This document concerns a DUF6140 family protein from Alistipes and a nanobody designed to bind it.

Target sequence: MATWIIKTLFDILLPDGTKISKGTGVNIVGNHINPMFTNAGREAVKEAFKRQYGVDIPSHKINSGNMK

Starting nanobody sequence: QVQLVESGGGLVQAGGSLRLSCAASGFTISDYNMHWYRQAPGKEREWVAAIMWSNGRTHYADSVKGRFTISRDNAKNTVYLQMNSLKPEDTAVYYCNVEKYIGNTLVDEYWGQGTQVTVSS

This is the structural model for those sequences.
Amino acid sequence: MATWIIKTLFDILLPDGTKISKGTGVNIVGNHINPMFTNAGREAVKEAFKRQYGVDIPSHKINSGNMK
Amino acid sequence: QVQLVESGGGLVQAGGSLRLSCAASGFTISDYNMHWYRQAPGKEREWVAAIMWSNGRTHYADSVKGRFTISRDNAKNTVYLQMNSLKPEDTAVYYCNVEKYIGNTLVDEYWGQGTQVTVSS
């Protein structure tokens, strides 16, 4: 079990016009694999942003160019 | 056939201005959120600015706010990026991007080929 911090690399604009600032982060509890490297991990990141900030980031924007 | 063609890039001195254009064909830009992205050598592609299809509201990355202005001309099916007070850090290939969503699901996305902007000190 490991804890990961995933942070946005840039500002991200959501379809409704909500902007998520660069450096916004979430904590992911999982295994030793970086959550950005697996479908399940990216879904956990999406859900963490929804839970922590109330924003639903489209799945195609949960990627290594936008966050790490 | 769908196409986005950027133009207006070039070499400019720091403090100068450029206007980029993104001409769309094969679809109507008024149905899409329109974006500009940029990518400097060795870096990830960075979102820069957007204009929302539904209400025409504009949004900017903090790094360009107050210097860049996105606009559109629906009659010409073209999006613009006015870039003022340019800095060497703005040097990048600038890409036009369009997105259409149903709810939170991306249903259409197109990218242009990019136009080079080089800002010399």

No molecule described here was made or tested; the structures and the effects on binding alike are computed predictions.

Problem: The first trial makes two replacements in the nanobody, p.Met52Ile/p.Asn104Arg, counting residues sequentially along the chain. In the starting design, which is the current lead, Met52 in CDR2 lies against the target's Gly17. Asn104 in CDR3 hydrogen-bonds to both the backbone and the side chain of the target's Asp56 and rests on its Pro58. Can a branched side chain and a long, positive one take over these jobs?

Solution: The modelled interaction gets much weaker, and the current lead stays as it is. The prediction no longer settles on a dependable placement, so no new contacts can be read for either residue. Arginine is far bulkier than asparagine and may not fit where the smaller side chain did, but the pair was changed together and neither replacement can be blamed alone.

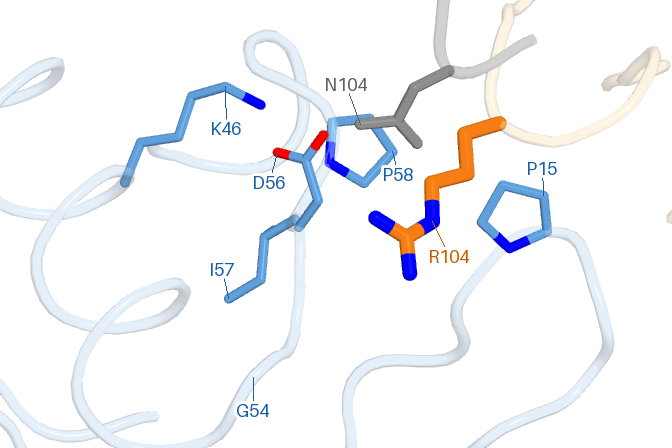
Close-up of p.Asn104Arg, with the old side chain in gray, the new one in orange and the target's residues, including Pro15, Asp56 and Pro58, in blue. Throughout, dashed lines are the polar contacts of just the one model drawn; the description keeps to bonds found in a majority of the models.

Problem: The next trial is p.Glu109Pro, late in CDR3 of the nanobody. Glu109 has no steady contact with the target in the current lead. Does a position that touches nothing tolerate proline?

Solution: It does not appear to. The modelled interaction gets much weaker, the binding pose becomes unreliable, and the replacement is dropped. No target contact explains this. Proline restricts the backbone, so a likely reason is that it disturbs the shape of CDR3, whose other residues do meet the target.

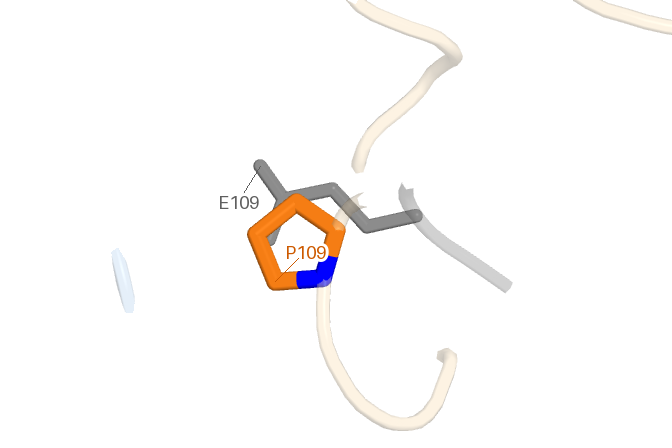
Close-up of p.Glu109Pro, laid onto the earlier design's pose, with no target residue close enough to be drawn.

Problem: p.Ala50Asn puts a larger, polar side chain in CDR2. Ala50 in the current lead makes only marginal contact with the target's Leu13. Would more reach at this spot help?

Solution: The modelled interaction gets weaker, so alanine stays. Asn50 does press more fully against Leu13, and the nanobody's His59 gains a hydrogen bond to the backbone of the target's Gly17. Against that, the nanobody's Glu99 loses its hydrogen bond to the target's His60. A polar amide is also a poor partner for a greasy leucine, which may be part of the cost.

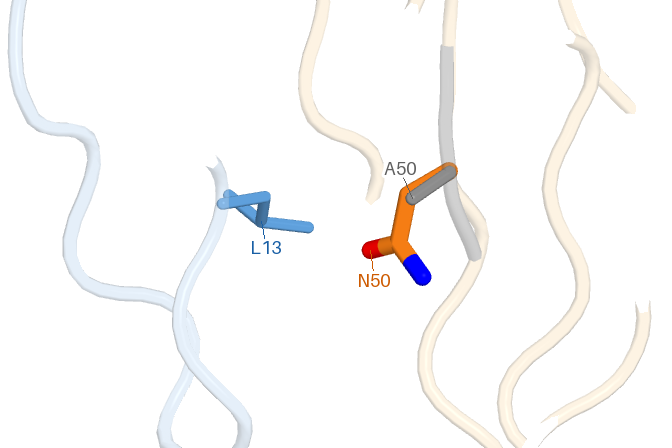
Close-up of p.Ala50Asn near the target's Leu13.

Problem: Now consider p.Tyr101Arg in CDR3. Tyr101 in the current lead lies against the target's Pro15, Pro58 and His60, and also hydrogen-bonds to His60. Could arginine, long and able to hydrogen-bond, serve as well?

Solution: The prediction says no: the modelled interaction gets much weaker, and the model cannot place the nanobody with confidence. The current lead is unchanged. Arginine has no aromatic ring to lay against the two prolines and the histidine, which probably matters here.

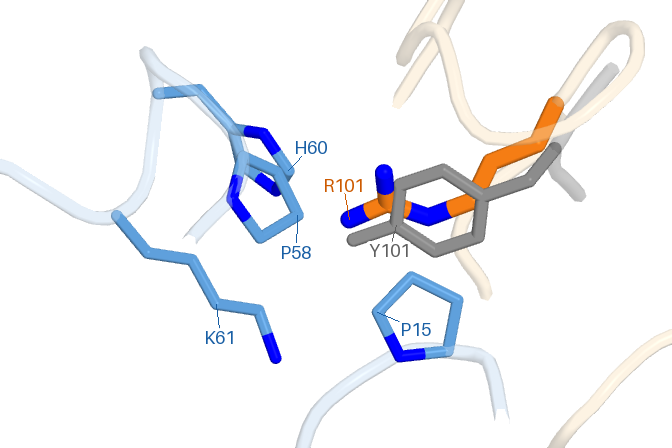
Close-up of p.Tyr101Arg, laid onto the earlier design's pose, near the target's Pro15, Pro58, His60 and Lys61.

Problem: The same position is tried with an uncharged side chain, p.Tyr101Ile. The tyrosine being replaced still has its three neighbors, Pro15, Pro58 and His60, and its hydrogen bond to His60. Is greasy character enough?

Solution: Again there is a large loss: the modelled interaction gets much weaker, with no trustworthy pose to read contacts from. Tyrosine is kept. Isoleucine is hydrophobic but smaller, has no ring and cannot hydrogen-bond through its side chain, so hydrophobicity alone seems insufficient.

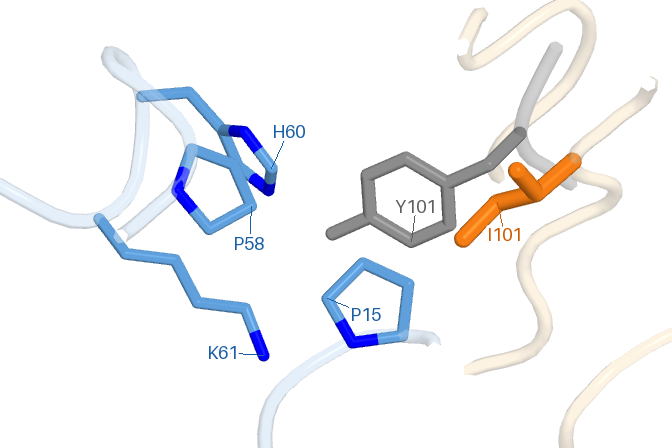
Close-up of p.Tyr101Ile, laid onto the earlier design's pose, near the target's Pro15, Pro58, His60 and Lys61.

Problem: p.Leu106Thr exchanges a greasy CDR3 residue for a smaller, partly polar one. Leu106 in the current lead sits against the target's His60. Might a hydrogen bond be worth more than that hydrophobic contact?

Solution: Not by this prediction. The modelled interaction gets weaker, and the replacement is not carried forward. Thr106 does form a hydrogen bond to His60, but the nanobody's Asn33, in CDR1, loses its own to the backbone of the target's Pro15. The new bond probably does not repay the lost hydrophobic surface.

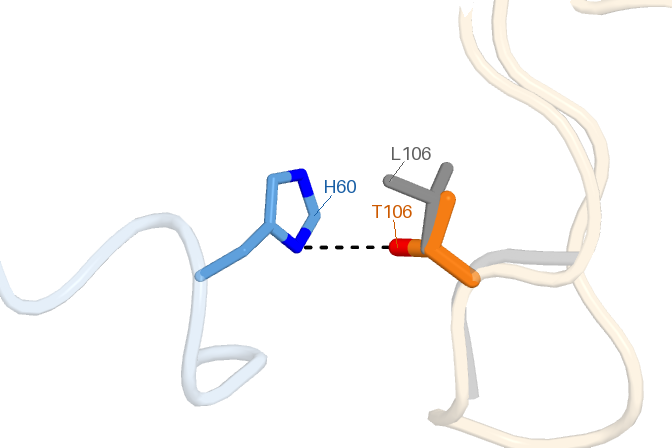
Close-up of p.Leu106Thr near the target's His60.

Problem: With p.Leu106Glu, the same leucine, still resting on the target's His60, gives way to a negative charge. Can an acid do well beside a histidine?

Solution: The modelled interaction gets much weaker, and the pose is too uncertain to show what Glu106 touches. Leucine remains in the current lead. A charged side chain pays a price for giving up water, and a contact that had been hydrophobic may offer too little in return.

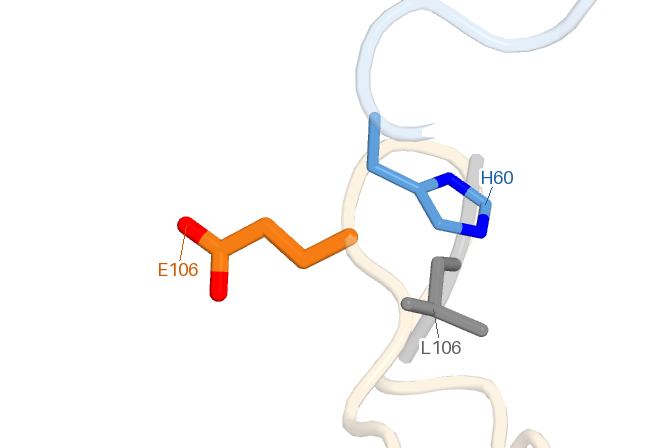
Close-up of p.Leu106Glu, laid onto the earlier design's pose, near the target's His60.

Problem: Back at position 101, the trial is p.Tyr101Lys. Tyrosine's contacts are as before: the target's Pro15, Pro58 and His60, with a hydrogen bond to the last. Does lysine, with its long flexible chain, find a way to fit?

Solution: No dependable fit emerges, and the modelled interaction gets much weaker. The current lead keeps Tyr101. Like arginine and isoleucine, lysine lacks an aromatic ring, the simplest feature that all three failed replacements are missing.

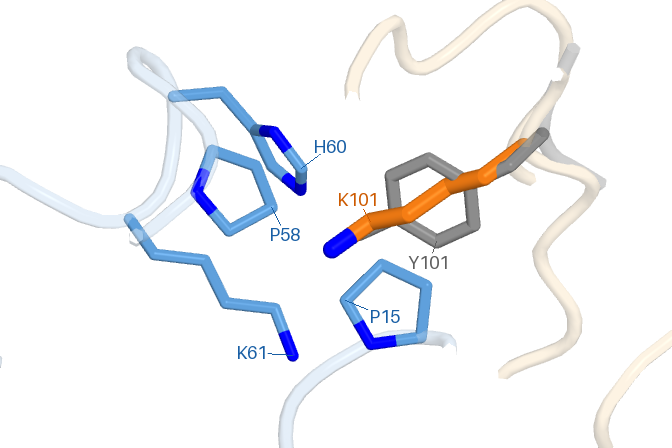
Close-up of p.Tyr101Lys, laid onto the earlier design's pose, near the target's Pro15, Pro58, His60 and Lys61.

Problem: This trial combines p.Asn33Ser/p.Asn104Arg. In the current lead, the side chain of Asn33 in CDR1 hydrogen-bonds to the backbone of the target's Pro15, while Asn104 in CDR3 holds Asp56 through two hydrogen bonds and touches Pro58. What happens when both asparagines go?

Solution: The modelled interaction gets much weaker and the pose is lost, so neither replacement is kept. Arg104 has now appeared in two pairs, each with a large predicted loss. That makes it a suspect, perhaps because of its size, but it has not been tried alone, and neither has Ser33.

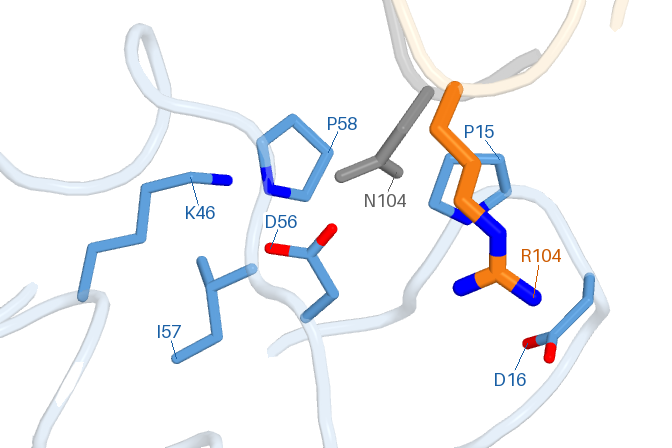
Close-up of p.Asn104Arg, laid onto the earlier design's pose, near target residues including Pro15, Asp16, Asp56 and Pro58.

Problem: Here p.Met52Ile, seen earlier as half of a pair, stands alone. Met52 in CDR2 lies against the target's Gly17. Is the exchange of one hydrophobic side chain for another neutral?

Solution: The modelled interaction gets weaker, though the drop is smaller than it was for the pair, and methionine stays. Ile52 still touches Gly17, so the listed contacts do not explain the loss. Isoleucine is shorter and stiffer than methionine and may simply fill the space less well.

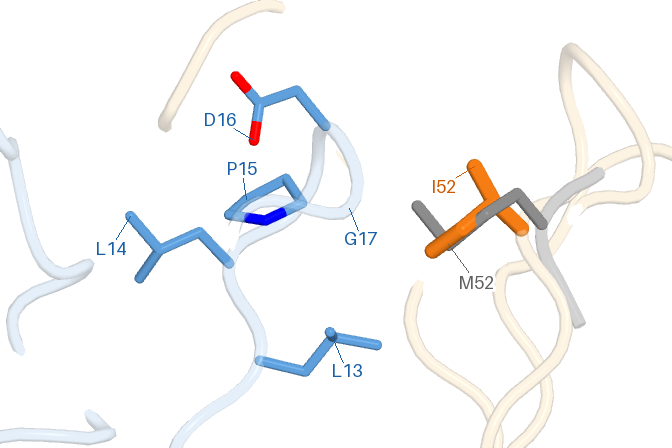
Close-up of p.Met52Ile near target residues Leu13, Leu14, Pro15, Asp16 and Gly17.

Problem: p.Leu106Arg tests a positive charge at the CDR3 position that rests on the target's His60. Does the opposite charge to glutamate fare differently?

Solution: It fares no better: the modelled interaction gets much weaker, without a reliable pose. Leu106 stays in the current lead. As charges of both signs bring large predicted losses, the likelier problem is placing any charge where a greasy side chain had been.

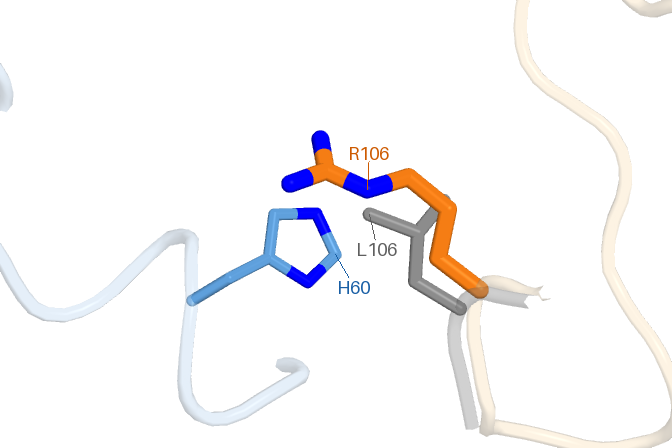
Close-up of p.Leu106Arg, laid onto the earlier design's pose, near the target's His60.

Problem: p.Ser54Asn changes one small polar residue of CDR2 into a slightly larger one. Ser54 has no steady contact with the target. Can such a replacement matter at all?

Solution: Here the modelled interaction gets stronger, and p.Ser54Asn becomes part of the current lead. Asn54 makes no steady contact either, and no other contact changes. The contacts therefore leave the gain unexplained.

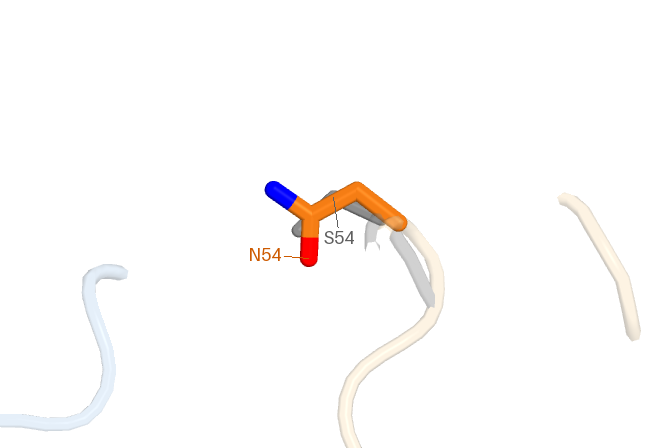
Close-up of p.Ser54Asn, with no target residue close enough to be drawn.

Problem: p.Glu109Pro returns, now on the current lead carrying Asn54. Glu109, late in CDR3, still has no steady contact with the target. Does the new background change the result?

Solution: It does not. The modelled interaction gets much weaker once more, the pose is again unreliable, and glutamate is retained. The repeat fits the earlier inference that proline's rigidity upsets CDR3, although the contacts cannot confirm it.

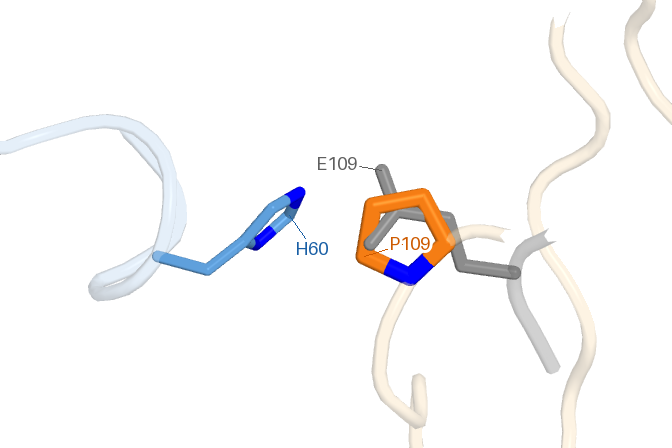
Close-up of p.Glu109Pro, laid onto the earlier design's pose, near the target's His60.

Problem: In p.Asn33Ile, a polar CDR1 residue becomes a hydrophobic one. Asn33 hydrogen-bonds to the backbone of the target's Pro15, and isoleucine's side chain cannot. Is that bond indispensable?

Solution: Apparently not, since the modelled interaction gets stronger and Ile33 joins Asn54 in the current lead. Ile33 rests directly on Pro15, while the nanobody's Met52 gives up a contact with the target's Asp16. A greasy side chain against a greasy proline is a natural match, and probably outweighs the lost hydrogen bond.

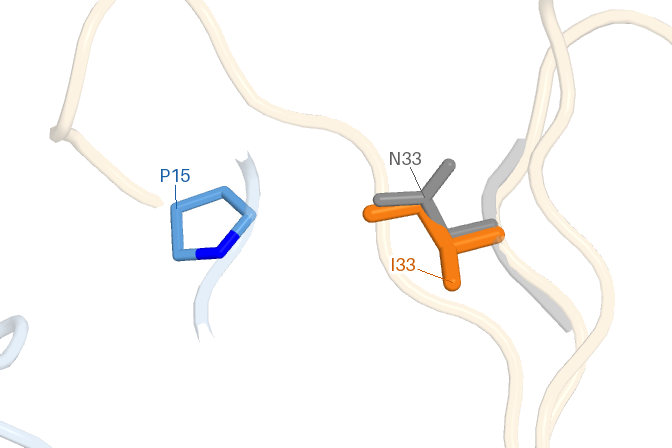
Close-up of p.Asn33Ile near the target's Pro15.

Problem: p.Leu106Phe brings an aromatic ring to the CDR3 position that touches the target's His60. Could ring against ring improve on leucine?

Solution: The modelled interaction gets weaker, and leucine holds its place. Phe106 still lies against His60, but the nanobody's Asn104 loses both hydrogen bonds to the target's Asp56. Perhaps the bulkier ring displaces its neighbor in the loop.

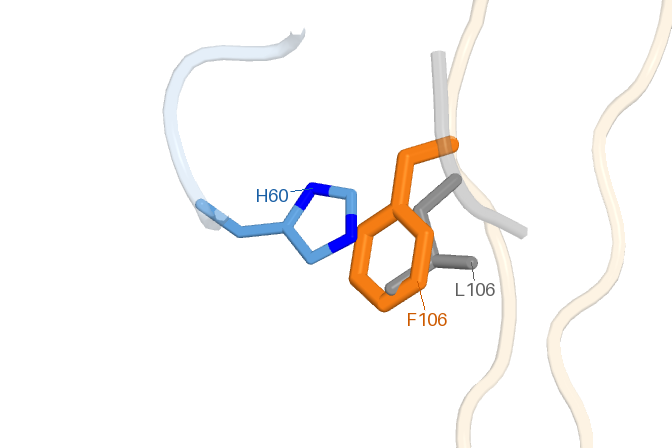
Close-up of p.Leu106Phe near the target's His60.

Problem: p.Leu106Tyr offers a ring plus a hydroxyl group at the same spot, where leucine contacts the target's His60. Does the added polarity rescue the aromatic option?

Solution: The modelled interaction gets weaker here too, and the current lead is unchanged. Tyr106 keeps the contact with His60. Elsewhere in the nanobody, His35 reaches the target's Leu13, Tyr37 reaches Phe10, and Glu44 forms a salt bridge with Lys68; but Ile33 leaves Pro15, and Glu44 leaves Phe10 and Gly65. The larger side chain seems to shift the interface, with the gains not covering the losses.

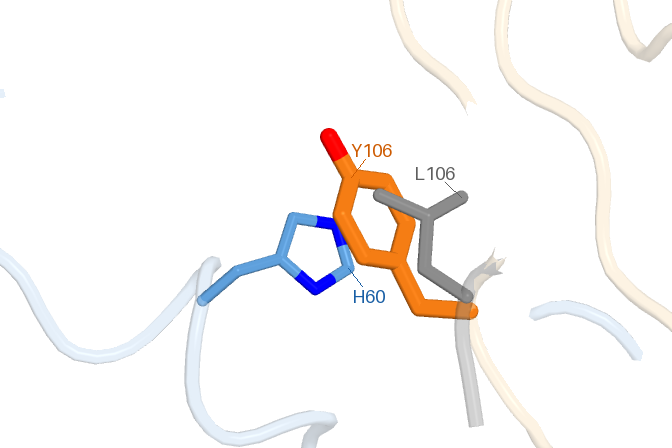
Close-up of p.Leu106Tyr near the target's His60.

Problem: Two replacements come together in p.Met34Asn/p.Trp53Arg. Met34 is in CDR1 and Trp53 in CDR2, and neither has a steady contact with the target. What follows from swapping two large hydrophobic residues for polar ones?

Solution: The modelled interaction gets stronger, and both replacements enter the current lead beside Ile33 and Asn54. Neither Asn34 nor Arg53 makes a steady contact, and the rest of the interface is unchanged. The contacts do not account for the gain, nor can it be divided between the two.

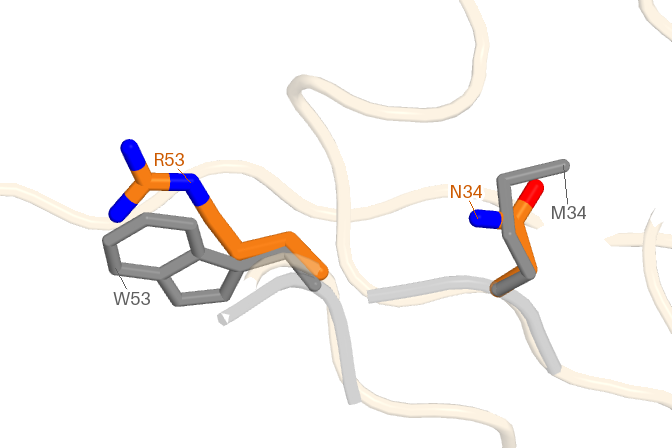
Close-up of p.Met34Asn/p.Trp53Arg, with no target residue close enough to be drawn.

Problem: The last trial is p.Tyr101Trp/p.Leu106Phe, both in CDR3. Tyr101 touches the target's Pro15, Pro58 and His60 and hydrogen-bonds to His60; Leu106 also rests on His60. Does a pair of larger aromatics tighten the fit?

Solution: The modelled interaction gets much weaker, so both are set aside. Trp101 keeps tyrosine's three neighbors but not the hydrogen bond, and Phe106 still meets His60. The nanobody's Tyr37 and Trp47 gain contact with the target's Phe10, while Glu44 loses Phe10 and Gly65, and Ala61 loses Asp11. Too much bulk is a plausible cause, though the two effects cannot be separated.

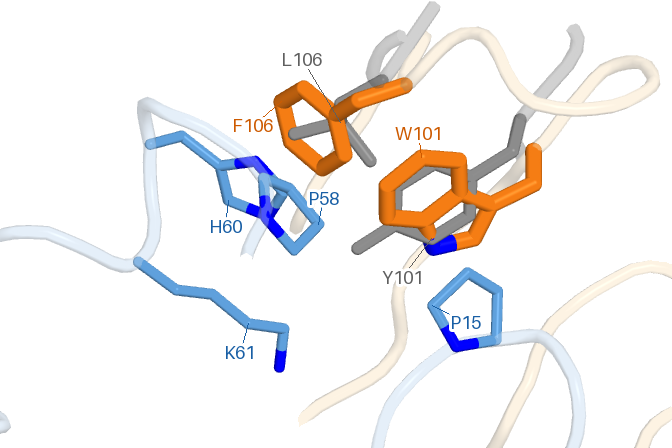
Close-up of p.Tyr101Trp/p.Leu106Phe near the target's Pro15, Pro58, His60 and Lys61.

The best design overall is therefore the starting nanobody with p.Asn33Ile/p.Met34Asn/p.Trp53Arg/p.Ser54Asn, and its modelled interaction is much stronger than that of the start.

Final nanobody sequence: QVQLVESGGGLVQAGGSLRLSCAASGFTISDYINHWYRQAPGKEREWVAAIMRNNGRTHYADSVKGRFTISRDNAKNTVYLQMNSLKPEDTAVYYCNVEKYIGNTLVDEYWGQGTQVTVSS

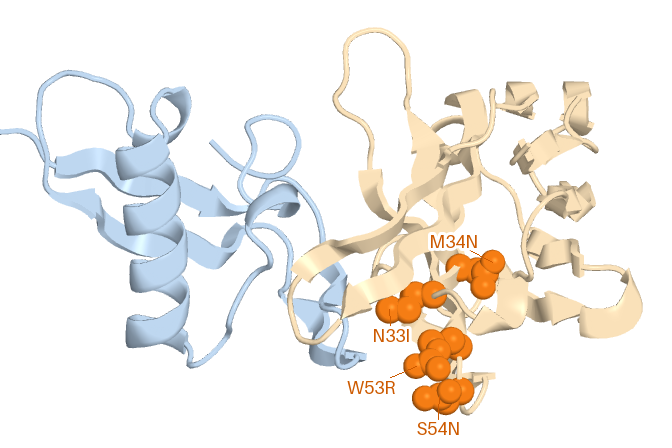
The whole final complex, with the target in pale blue, the nanobody in pale orange and the side chains that differ from the start as orange spheres.

What does this target want from a binder? The predictions favor a CDR3 that keeps Tyr101 against Pro15, Pro58 and His60, where both the ring and the hydrogen bond seem useful. Arginine, lysine and isoleucine each brought a large predicted loss, and tryptophan did so only alongside another change. Position 106 favors leucine, a mid-sized greasy side chain on His60: threonine, phenylalanine and tyrosine were weaker, and the charged residues much weaker. Asn104, with its hydrogen bonds to Asp56, looks worth keeping, though arginine there was only ever tried in pairs.

In CDR1, position 33 favors hydrophobic isoleucine against Pro15. In CDR2, the predictions favor methionine at 52, beside Gly17, and small alanine at 50, near Leu13. Framework residues Glu44, Glu46, Trp47, Tyr60 and Asp62 and CDR3's Glu99 also contact the target in the final model, including salt bridges from Asp62 to Lys19 and from Glu99 to Lys61, but none was varied, so their importance is untested even by computation.

Lack of contact does not make a position free to change. Proline at 109 is best avoided, while asparagine at 54 is favored, as are Asn34 and Arg53 as a pair, for reasons the contacts do not reveal.